Client: Which surface does this antibody Fv cover on its target, a polyhydroxyalkanoic acid system protein from Spongiibacteraceae?

Target: MANIQITHDYTMPADELKAKIDELAAEMAGRYQLQCTWSADNCMKFQRSGASGEIRINDGHLALSLKLGMMLGAFKSTIEKDMKKFLIDTIR

Starting Fv: VH: QVQLVQSGAEVKKPGASVKVSCKASGYTFTELDMNWVRQAPGQGLEWMGNIPMDSNSYNYNEKFKNRVTMTRDTSTSTVYMELSSLRSEDTAVYYCARLDIVGFDYWGQGTLVTVSS VL: DIVMTQSPDSLAVSLGERATINCKSSQSVRLRYFSFENLTWYQQKPGQPPKLLIYWTSNRFSGVPDRFSGSGSGTDFTLTISSLQAEDVAVYYCQNHLYHIQTFGGGTKVEIK

Co-folded model of the target and the binder:
């Protein structure tokens, strides 16, 4: 089992932030076949065979977590790099 | 070692159904989706559908959605593909293939289904 | 739906020479931010199931010899065998591996000249 844990600070307005998280969700669905669903106003869930996780929004802070099974754990560093790059490049 | 072992060859008449099985071993069955891909003699690869392990929301190629049923049995690490209302153009080798995020990394040996009158 | 078109349908190449196989998609398979195309290449030898060769356009799968390389972007992709060996006689398929929908090219048969 492998875990990805990312925190990221932001200052953009909430509606702009949610639009950026929707863009991330589309990329995750395309590259990693993760189903991404808003489960609450401040929480997006990720789900597929062998992986699950969420992004949680807490007033100026994002917390992204992803649990990977043994098979997908081999791709932990690749997935984590992609997610970090997206956050750094697009969410201020 | 990862193995995907499929059921044996089938000969069917037009209008019948066929159910092909694929038993997985060597990895945790529920961690990766399983897919079915077929190949008619002398032809290319044709994707038929995706079997997720985390839900019952199967994805079928629209070409087959009215005639194909895919199922899984986690207690035996086995997936199934049933194709009904068979026609001669359904003569093909049917493969199960494990879907990793990089592609179909392991394939079954293939199951020849022959549909002839 | 994305259509994957391979060319040529068949290719005869002398041992030790370069083989080049092309794959075109009907629309871009590029993701905007994750920046790499989910384009996959498979090798299928006679009587065998396909084997994964190249993933994400240019990454060699485990155990794939260095003579196999992939390149391309957007809609145009290439598989290159830099020095053809006898064991490379096979049909090669490209595949769009984006989302849960999978589309294959029609295949390119590589033979020894």
């Amino acid at each position: 089992m492998a875990n990805i844990q990312i925190t990221h600070d932001y200052t953009m307005p909430a509606d702009e932030l949610k639009a950026k998280i929707d863009e991330l969700a589309a990329e995750m669905a395309g590259r990693y076949q993760l189903q991404c669903t808003w489960s609450a106003d401040n929480c997006m869930k990720f789900q597929r065979s062998g992986a699950s996780g969420e992004i949680r929004i807490n007033d100026g802070h994002l917390a992204l977590s992803l649990k990977l099974g043994m098979m997908l754990g081999a791709f932990k560093s690749t997935i984590e790099k992609d997610m970090k790059k997206f956050l750094i490049d697009t969410i201020r | 070692q990862v193995q995907l072992v499929q059921s044996g060859a089938e000969v069917k008449k037009p209008g019948a159904s066929v159910k092909v099985s694929c038993k997985a071993s060597g990895y945790t069955f529920t961690e990766l989706d399983m897919n079915w891909v077929r190949q008619a003699p002398g032809q290319g690869l044709e994707w038929m559908g995706n079997i997720p392990m985390d839900s019952n929301s199967y994805n079928y190629n629209e070409k087959f959605k009215n005639r194909v049923t895919m199922t899984r049995d986690t207690s035996t690490s086995t997936v199934y593909m049933e194709l009904s209302s068979l026609r001669s153009e359904d003569t093909a080798v049917y493969y199960c293939a494990r879907l990793d995020i990089v592609g179909f990394d392991y394939w079954g040996q293939g199951t020849l289904v022959t549909v002839s009158s | 739906d994305i259509v994957m078109t391979q060319s040529p349908d068949s290719l005869a190449v002398s041992l030790g020479e370069r083989a080049t196989i092309n794959c075109k998609s009907s629309q871009s398979v590029r993701l905007r931010y994750f920046s790499f195309e989910n384009l996959t290449w498979y090798q299928q030898k006679p009587g065998q199931p396909p084997k994964l060769l190249i993933y994400w356009t240019s990454n060699r799968f485990s155990g794939v010899p260095d003579r196999f390389s992939g390149s391309g972007s957007g809609t145009d992709f290439t598989l290159t065998i830099s020095s053809l060996q006898a064991e490379d006689v096979a049909v090669y398929y490209c595949q769009n591996h984006l989302y849960h929908i999978q589309t294959f090219g029609g295949g390119t048969k590589v033979e020894i000249k």

Consultant: The light chain covers the helix from Glu23 to Tyr32, while the heavy chain meets Gln47 to Ser49 and a hydrophobic patch of Met70, Met71, Leu72 and Phe75. Binder residues are marked heavy or light, numbered sequentially along each chain; unmarked residues are the target's. Every structure and binding outcome here is computed, not measured.

Client: With that Fv as the template, do light Tyr99Pro and light His100Asp help or hurt?

Consultant: Neither, by prediction, so the template stays. In CDR-L3, proline still touches Ala29 but, lacking an amide hydrogen, loses the backbone hydrogen bond with Gly30. The aspartate lets go of Gln33. These contacts seem dispensable.

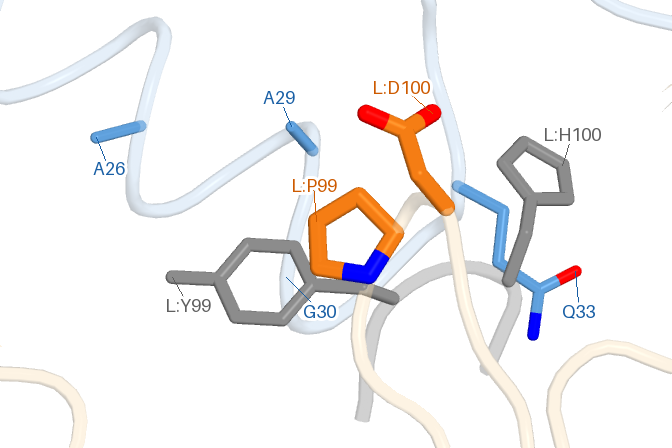
Light Tyr99Pro and light His100Asp near Ala29, Gly30 and Gln33, with old side chains gray, new ones orange and target residues blue. These views use one predicted model apiece and draw its polar contacts as dashes; the text counts only contacts that most of the models share.

Client: How would you describe the impact of heavy Leu99Glu with light Tyr33His?

Consultant: Positive, most likely, and this variant becomes the template. In CDR-L1, histidine preserves tyrosine's hydrogen bonds to Glu23 and Glu27 and its packing against Phe86 and Thr90. The CDR-H3 glutamate only grazes Gln33 and Arg48, though its charge may suit the arginine. Neither mutation can be credited alone.

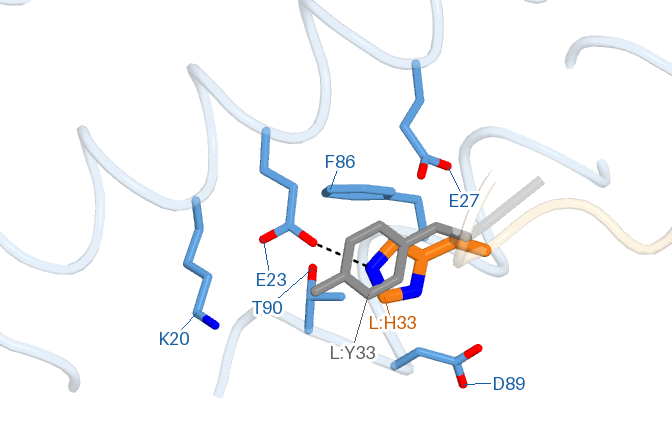
Light Tyr33His beside Glu23, Glu27, Phe86 and Thr90.

Client: Does heavy Tyr27Val with light Phe34Tyr make a stronger binder or a weaker one?

Consultant: A much weaker one, by prediction, with no reliable pose. In the template, heavy Tyr27 rests on Met71, and light Phe34 against Glu27, Arg31 and Asp82. Valine may fall short, or the added hydroxyl may not fit.

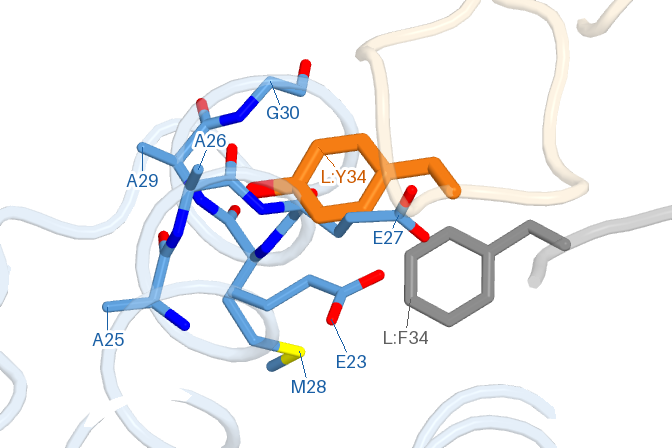
Light Phe34Tyr near Glu27 and Met28, with the variant overlaid on the template's pose.

Client: Do heavy Glu31Asp and heavy Met53Leu bring a gain in affinity?

Consultant: No, predicted affinity drops sharply. In CDR-H1, the shorter aspartate still hydrogen-bonds to the backbone of Met70 and Met71 but stops packing against Met70. In CDR-H2, leucine loses methionine's backbone bond to Ser49. Both sites may need an exact fit, though these losses look small for such a drop.

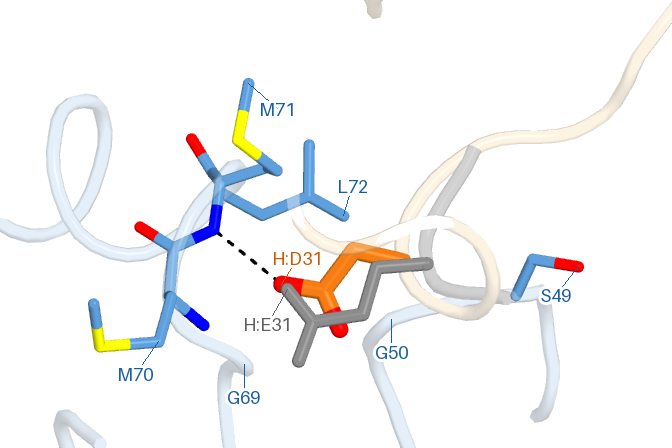
Heavy Glu31Asp beside Gly50, Gly69, Met70 and Met71.

Client: Do heavy Ile101Pro and light Leu98Asn weaken the interaction?

Consultant: No, it is predicted to tighten, making this the new template. Proline keeps isoleucine's contacts with Tyr32 and Phe75, adds Leu72, and may stiffen CDR-H3 against that hydrophobic patch. The asparagine gives up leucine's contact with Gly30, while light Phe34 gains Leu24. The improvement belongs to the pair.

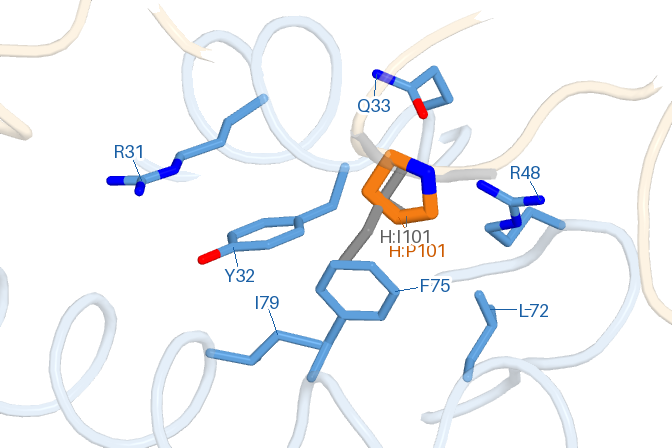
Heavy Ile101Pro among Tyr32, Leu72 and Phe75.

Client: Do heavy Asp33Asn and light Leu31Gly help or hurt?

Consultant: They hurt, in the model. Asparagine bonds to Gln33 instead of Ser49, and heavy Met53 and heavy Asp54 lose their bonds to Ser49 and Gln47. Glycine removes the CDR-L1 side chain lying across Glu27, Gly30 and Arg31, so both chains give up contacts.

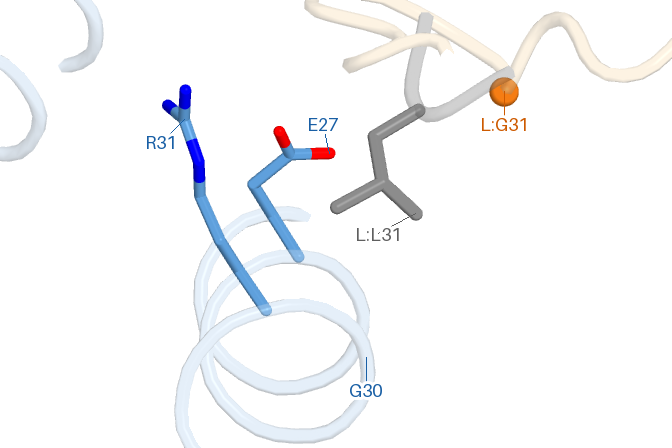
Light Leu31Gly opposite Glu27, Gly30 and Arg31.

Client: What is the impact of heavy Asp54Glu with light His97Arg?

Consultant: Negative, most likely. Aspartate bonds to Gln47 and packs against Arg48 and Ser49, whereas the longer glutamate only brushes them. Arginine forms a bond to Gln33, which histidine scarcely reaches, but light His33 loses its bond to Glu23.

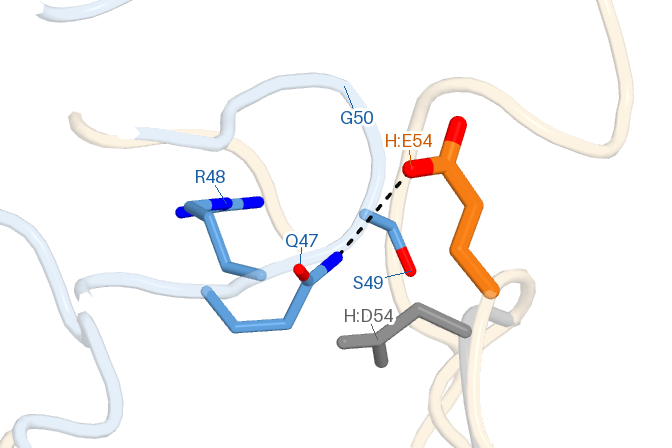
Heavy Asp54Glu beside Gln47, Arg48 and Ser49.

Client: And heavy Asp54Glu with light Leu31Glu: stronger or weaker than the template?

Consultant: Far weaker, as modelled. This time heavy Glu54 does engage, bonding to Ser49 instead of Gln47. Light Glu31 loses all of leucine's steady contacts, perhaps repelled by Glu27, and neighbouring light Arg32 loses its backbone bond to that residue.

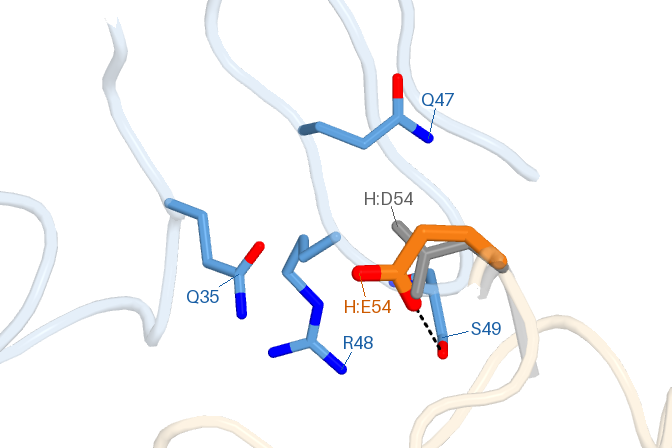
Heavy Asp54Glu near Gln35, Gln47, Arg48 and Ser49.

Client: Is light Arg32Lys with light Tyr99Leu a gain in affinity?

Consultant: No, predicted affinity is about the same, and the template stays. Lysine keeps the bond to Glu27, which uses the binder's backbone and so needs no particular side chain. Leucine retains tyrosine's contacts with Ala29 and Gln33, dropping only Gln35.

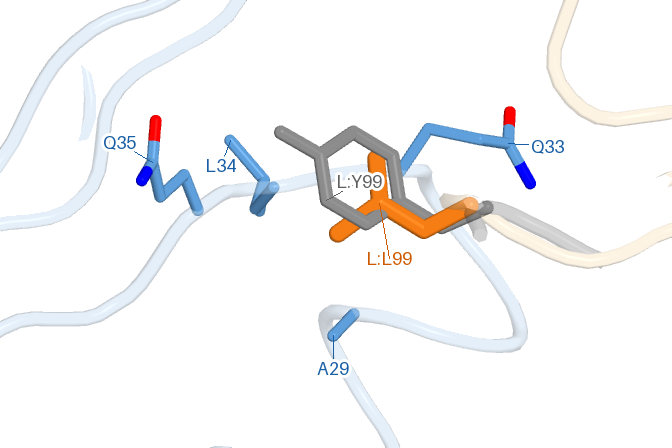
Light Tyr99Leu beside Ala29, Gln33 and Gln35.

Client: Do heavy Glu31Tyr and light Leu31Ile weaken the interaction?

Consultant: Yes, severely in the prediction, which finds no dependable pose. Tyrosine removes the carboxylate that bonds to the backbone of Met70 and Met71. Isoleucine branches closer to the backbone and may sit less well across Gly30. Either could be responsible.

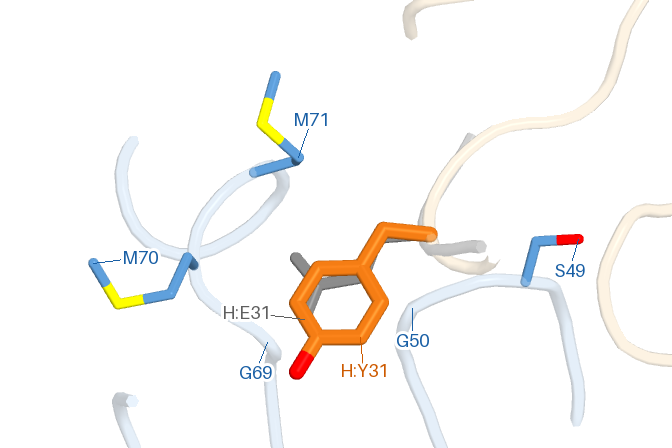
Heavy Glu31Tyr near Gly69, Met70 and Met71, with the variant overlaid on the template's pose.

Client: Do heavy Leu32Tyr and light Tyr99Leu help or hurt?

Consultant: They are predicted to hurt badly. Heavy Leu32 touches Met71 and Leu72; tyrosine keeps only Met71, from which heavy Tyr27 and heavy Thr28 detach. Light Leu99 keeps its predecessor's contacts and was tolerated earlier, so I suspect the bulky ring disturbs CDR-H1.

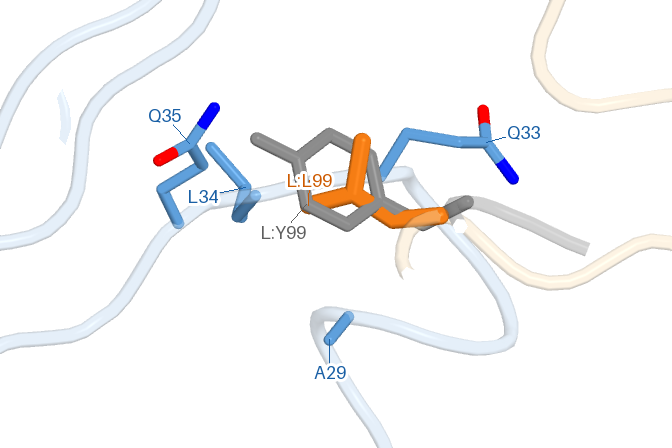
Light Tyr99Leu against Ala29, Gln33 and Gln35.

Client: How would you describe the impact of heavy Pro52Gln with light Leu31Tyr?

Consultant: Strongly negative, most likely. Tyrosine keeps leucine's packing and adds bonds to the backbone of Gly30 and Arg31. Glutamine, like proline, hardly touches the target, but heavy Met53 and heavy Asp54 lose packing against Ser49 and Arg48. Proline may hold CDR-H2 in shape, though the contacts leave the cause unsettled.

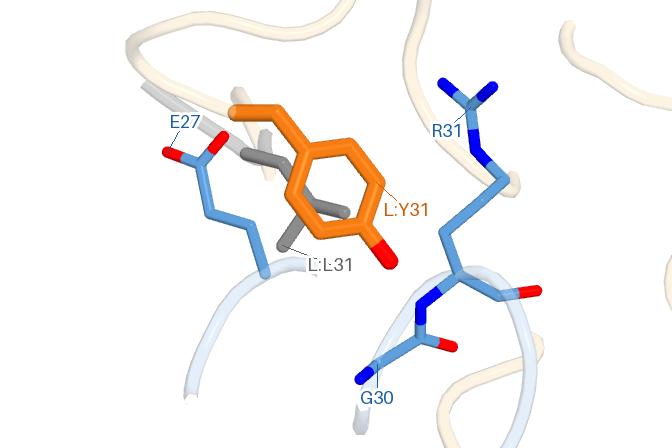
Light Leu31Tyr beside Glu27, Gly30 and Arg31.

Client: Do heavy Met53Gly and light Leu31Gly give a stronger binder or a weaker one?

Consultant: A weaker one, by prediction. Heavy Gly53 keeps the backbone bond to Ser49 but loses methionine's packing, and heavy Asp54 shifts its bond from Gln47 to Ser49. Light Gly31 only skims Glu27. Both glycines remove nonpolar surface and may loosen their loops.

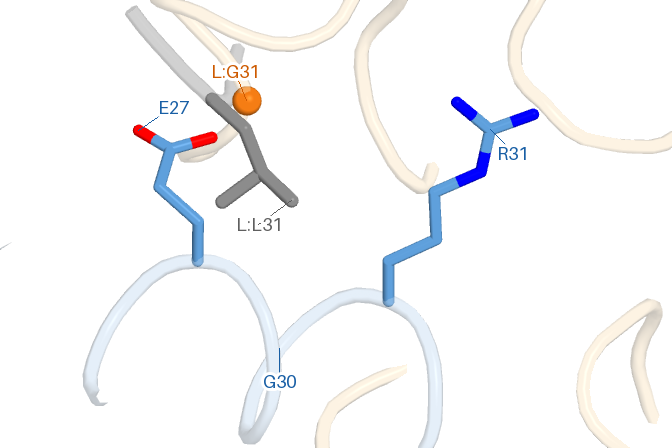
Light Leu31Gly facing Glu27, Gly30 and Arg31.

Client: Do heavy Glu31Ile and heavy Met53Gln raise affinity?

Consultant: No, predicted affinity falls steeply, and no credible pose emerges. Isoleucine's side chain cannot accept glutamate's hydrogen bonds from the backbone of Met70 and Met71, while glutamine puts a polar group where methionine rests on Ser49. Their effects cannot be separated.

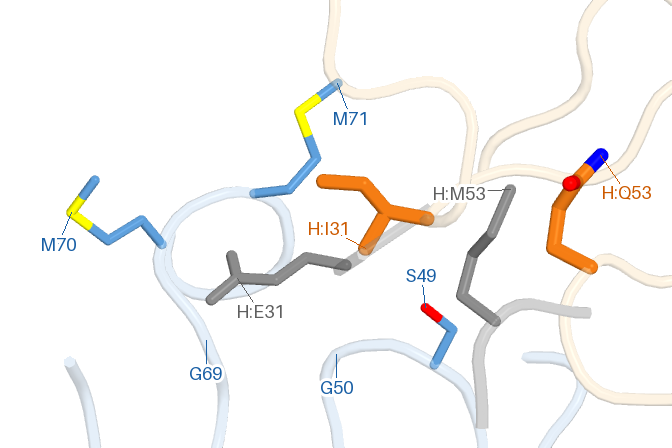
Heavy Glu31Ile and heavy Met53Gln near Ser49, Met70 and Met71, with the variant overlaid on the template's pose.

Client: Do heavy Met53Gln and light Phe34Met weaken the interaction?

Consultant: Yes, greatly, as modelled. Glutamine keeps the Ser49 contacts, although heavy Asp54 loses its bond to Gln47. Light Phe34 nestles among Leu24, Glu27, Met28, Arg31, Asp82 and Phe86, while methionine touches only Glu27. That suggests a pocket suited to a flat ring.

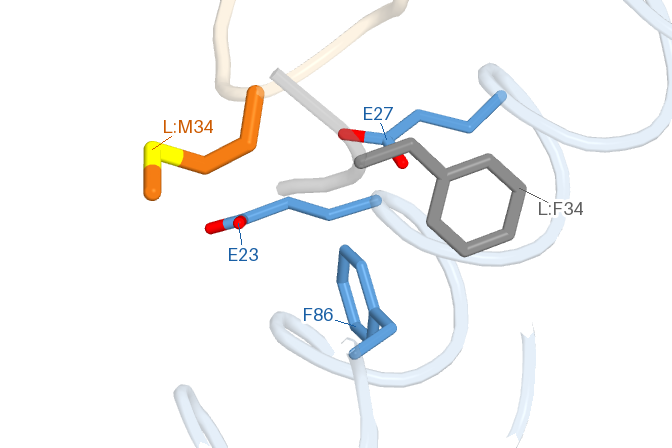
Light Phe34Met near Glu23, Glu27 and Phe86, with the template overlaid on the variant's pose.

Client: Do heavy Asp33Gly and light His97Gln help or hurt?

Consultant: They hurt considerably, by prediction. Glycine forfeits aspartate's hydrogen bond to Ser49, and heavy Thr28, heavy Glu31 and heavy Met53 each lose some packing. Glutamine, like histidine, merely brushes Gly30 and Gln33, so the missing aspartate seems the likelier cause.

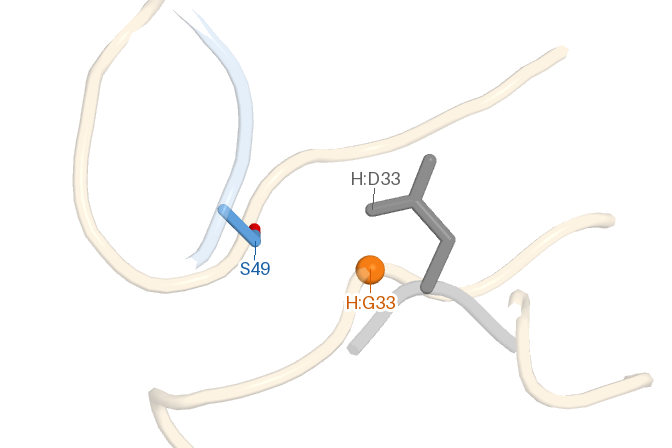
Heavy Asp33Gly beside Ser49.

Client: Which design comes out best overall?

Consultant: The current template, with a confident interface and better predicted binding than the start. It carries heavy Leu99Glu, heavy Ile101Pro, light Tyr33His and light Leu98Asn.

Final Fv: VH: QVQLVQSGAEVKKPGASVKVSCKASGYTFTELDMNWVRQAPGQGLEWMGNIPMDSNSYNYNEKFKNRVTMTRDTSTSTVYMELSSLRSEDTAVYYCAREDPVGFDYWGQGTLVTVSS VL: DIVMTQSPDSLAVSLGERATINCKSSQSVRLRHFSFENLTWYQQKPGQPPKLLIYWTSNRFSGVPDRFSGSGSGTDFTLTISSLQAEDVAVYYCQNHNYHIQTFGGGTKVEIK

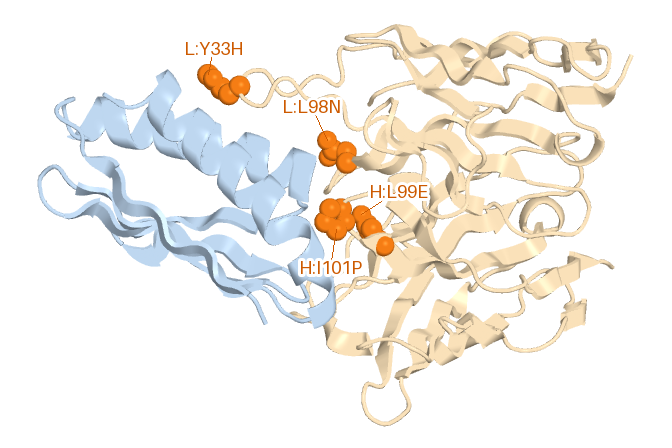
The final complex, with the target pale blue, the binder pale orange and side chains that differ from the start as orange spheres.

Client: What does this target want from a binder?

Consultant: With the caution that every mutation came paired, the predictions favor hydrophobic packing flanked by well-placed hydrogen bonds. On the heavy chain, that means Glu31 reaching the backbone of Met70 and Met71, and compact, nonpolar Leu32 and Pro101 against the patch around Leu72. Asp33, Met53 and Asp54 hold the stretch from Gln47 to Ser49, apparently supported by Pro52.

On the light chain, they favor Phe34 between the helices, Leu31 across Gly30, and a hydrogen-bonding ring such as His33 near Glu23. Light positions 32, 99 and 100 appear more forgiving. They argue against glycine at contact positions, extra bulk at heavy 32, negative charge at light 31, and even conservative swaps of heavy Glu31, heavy Asp54 or light Phe34.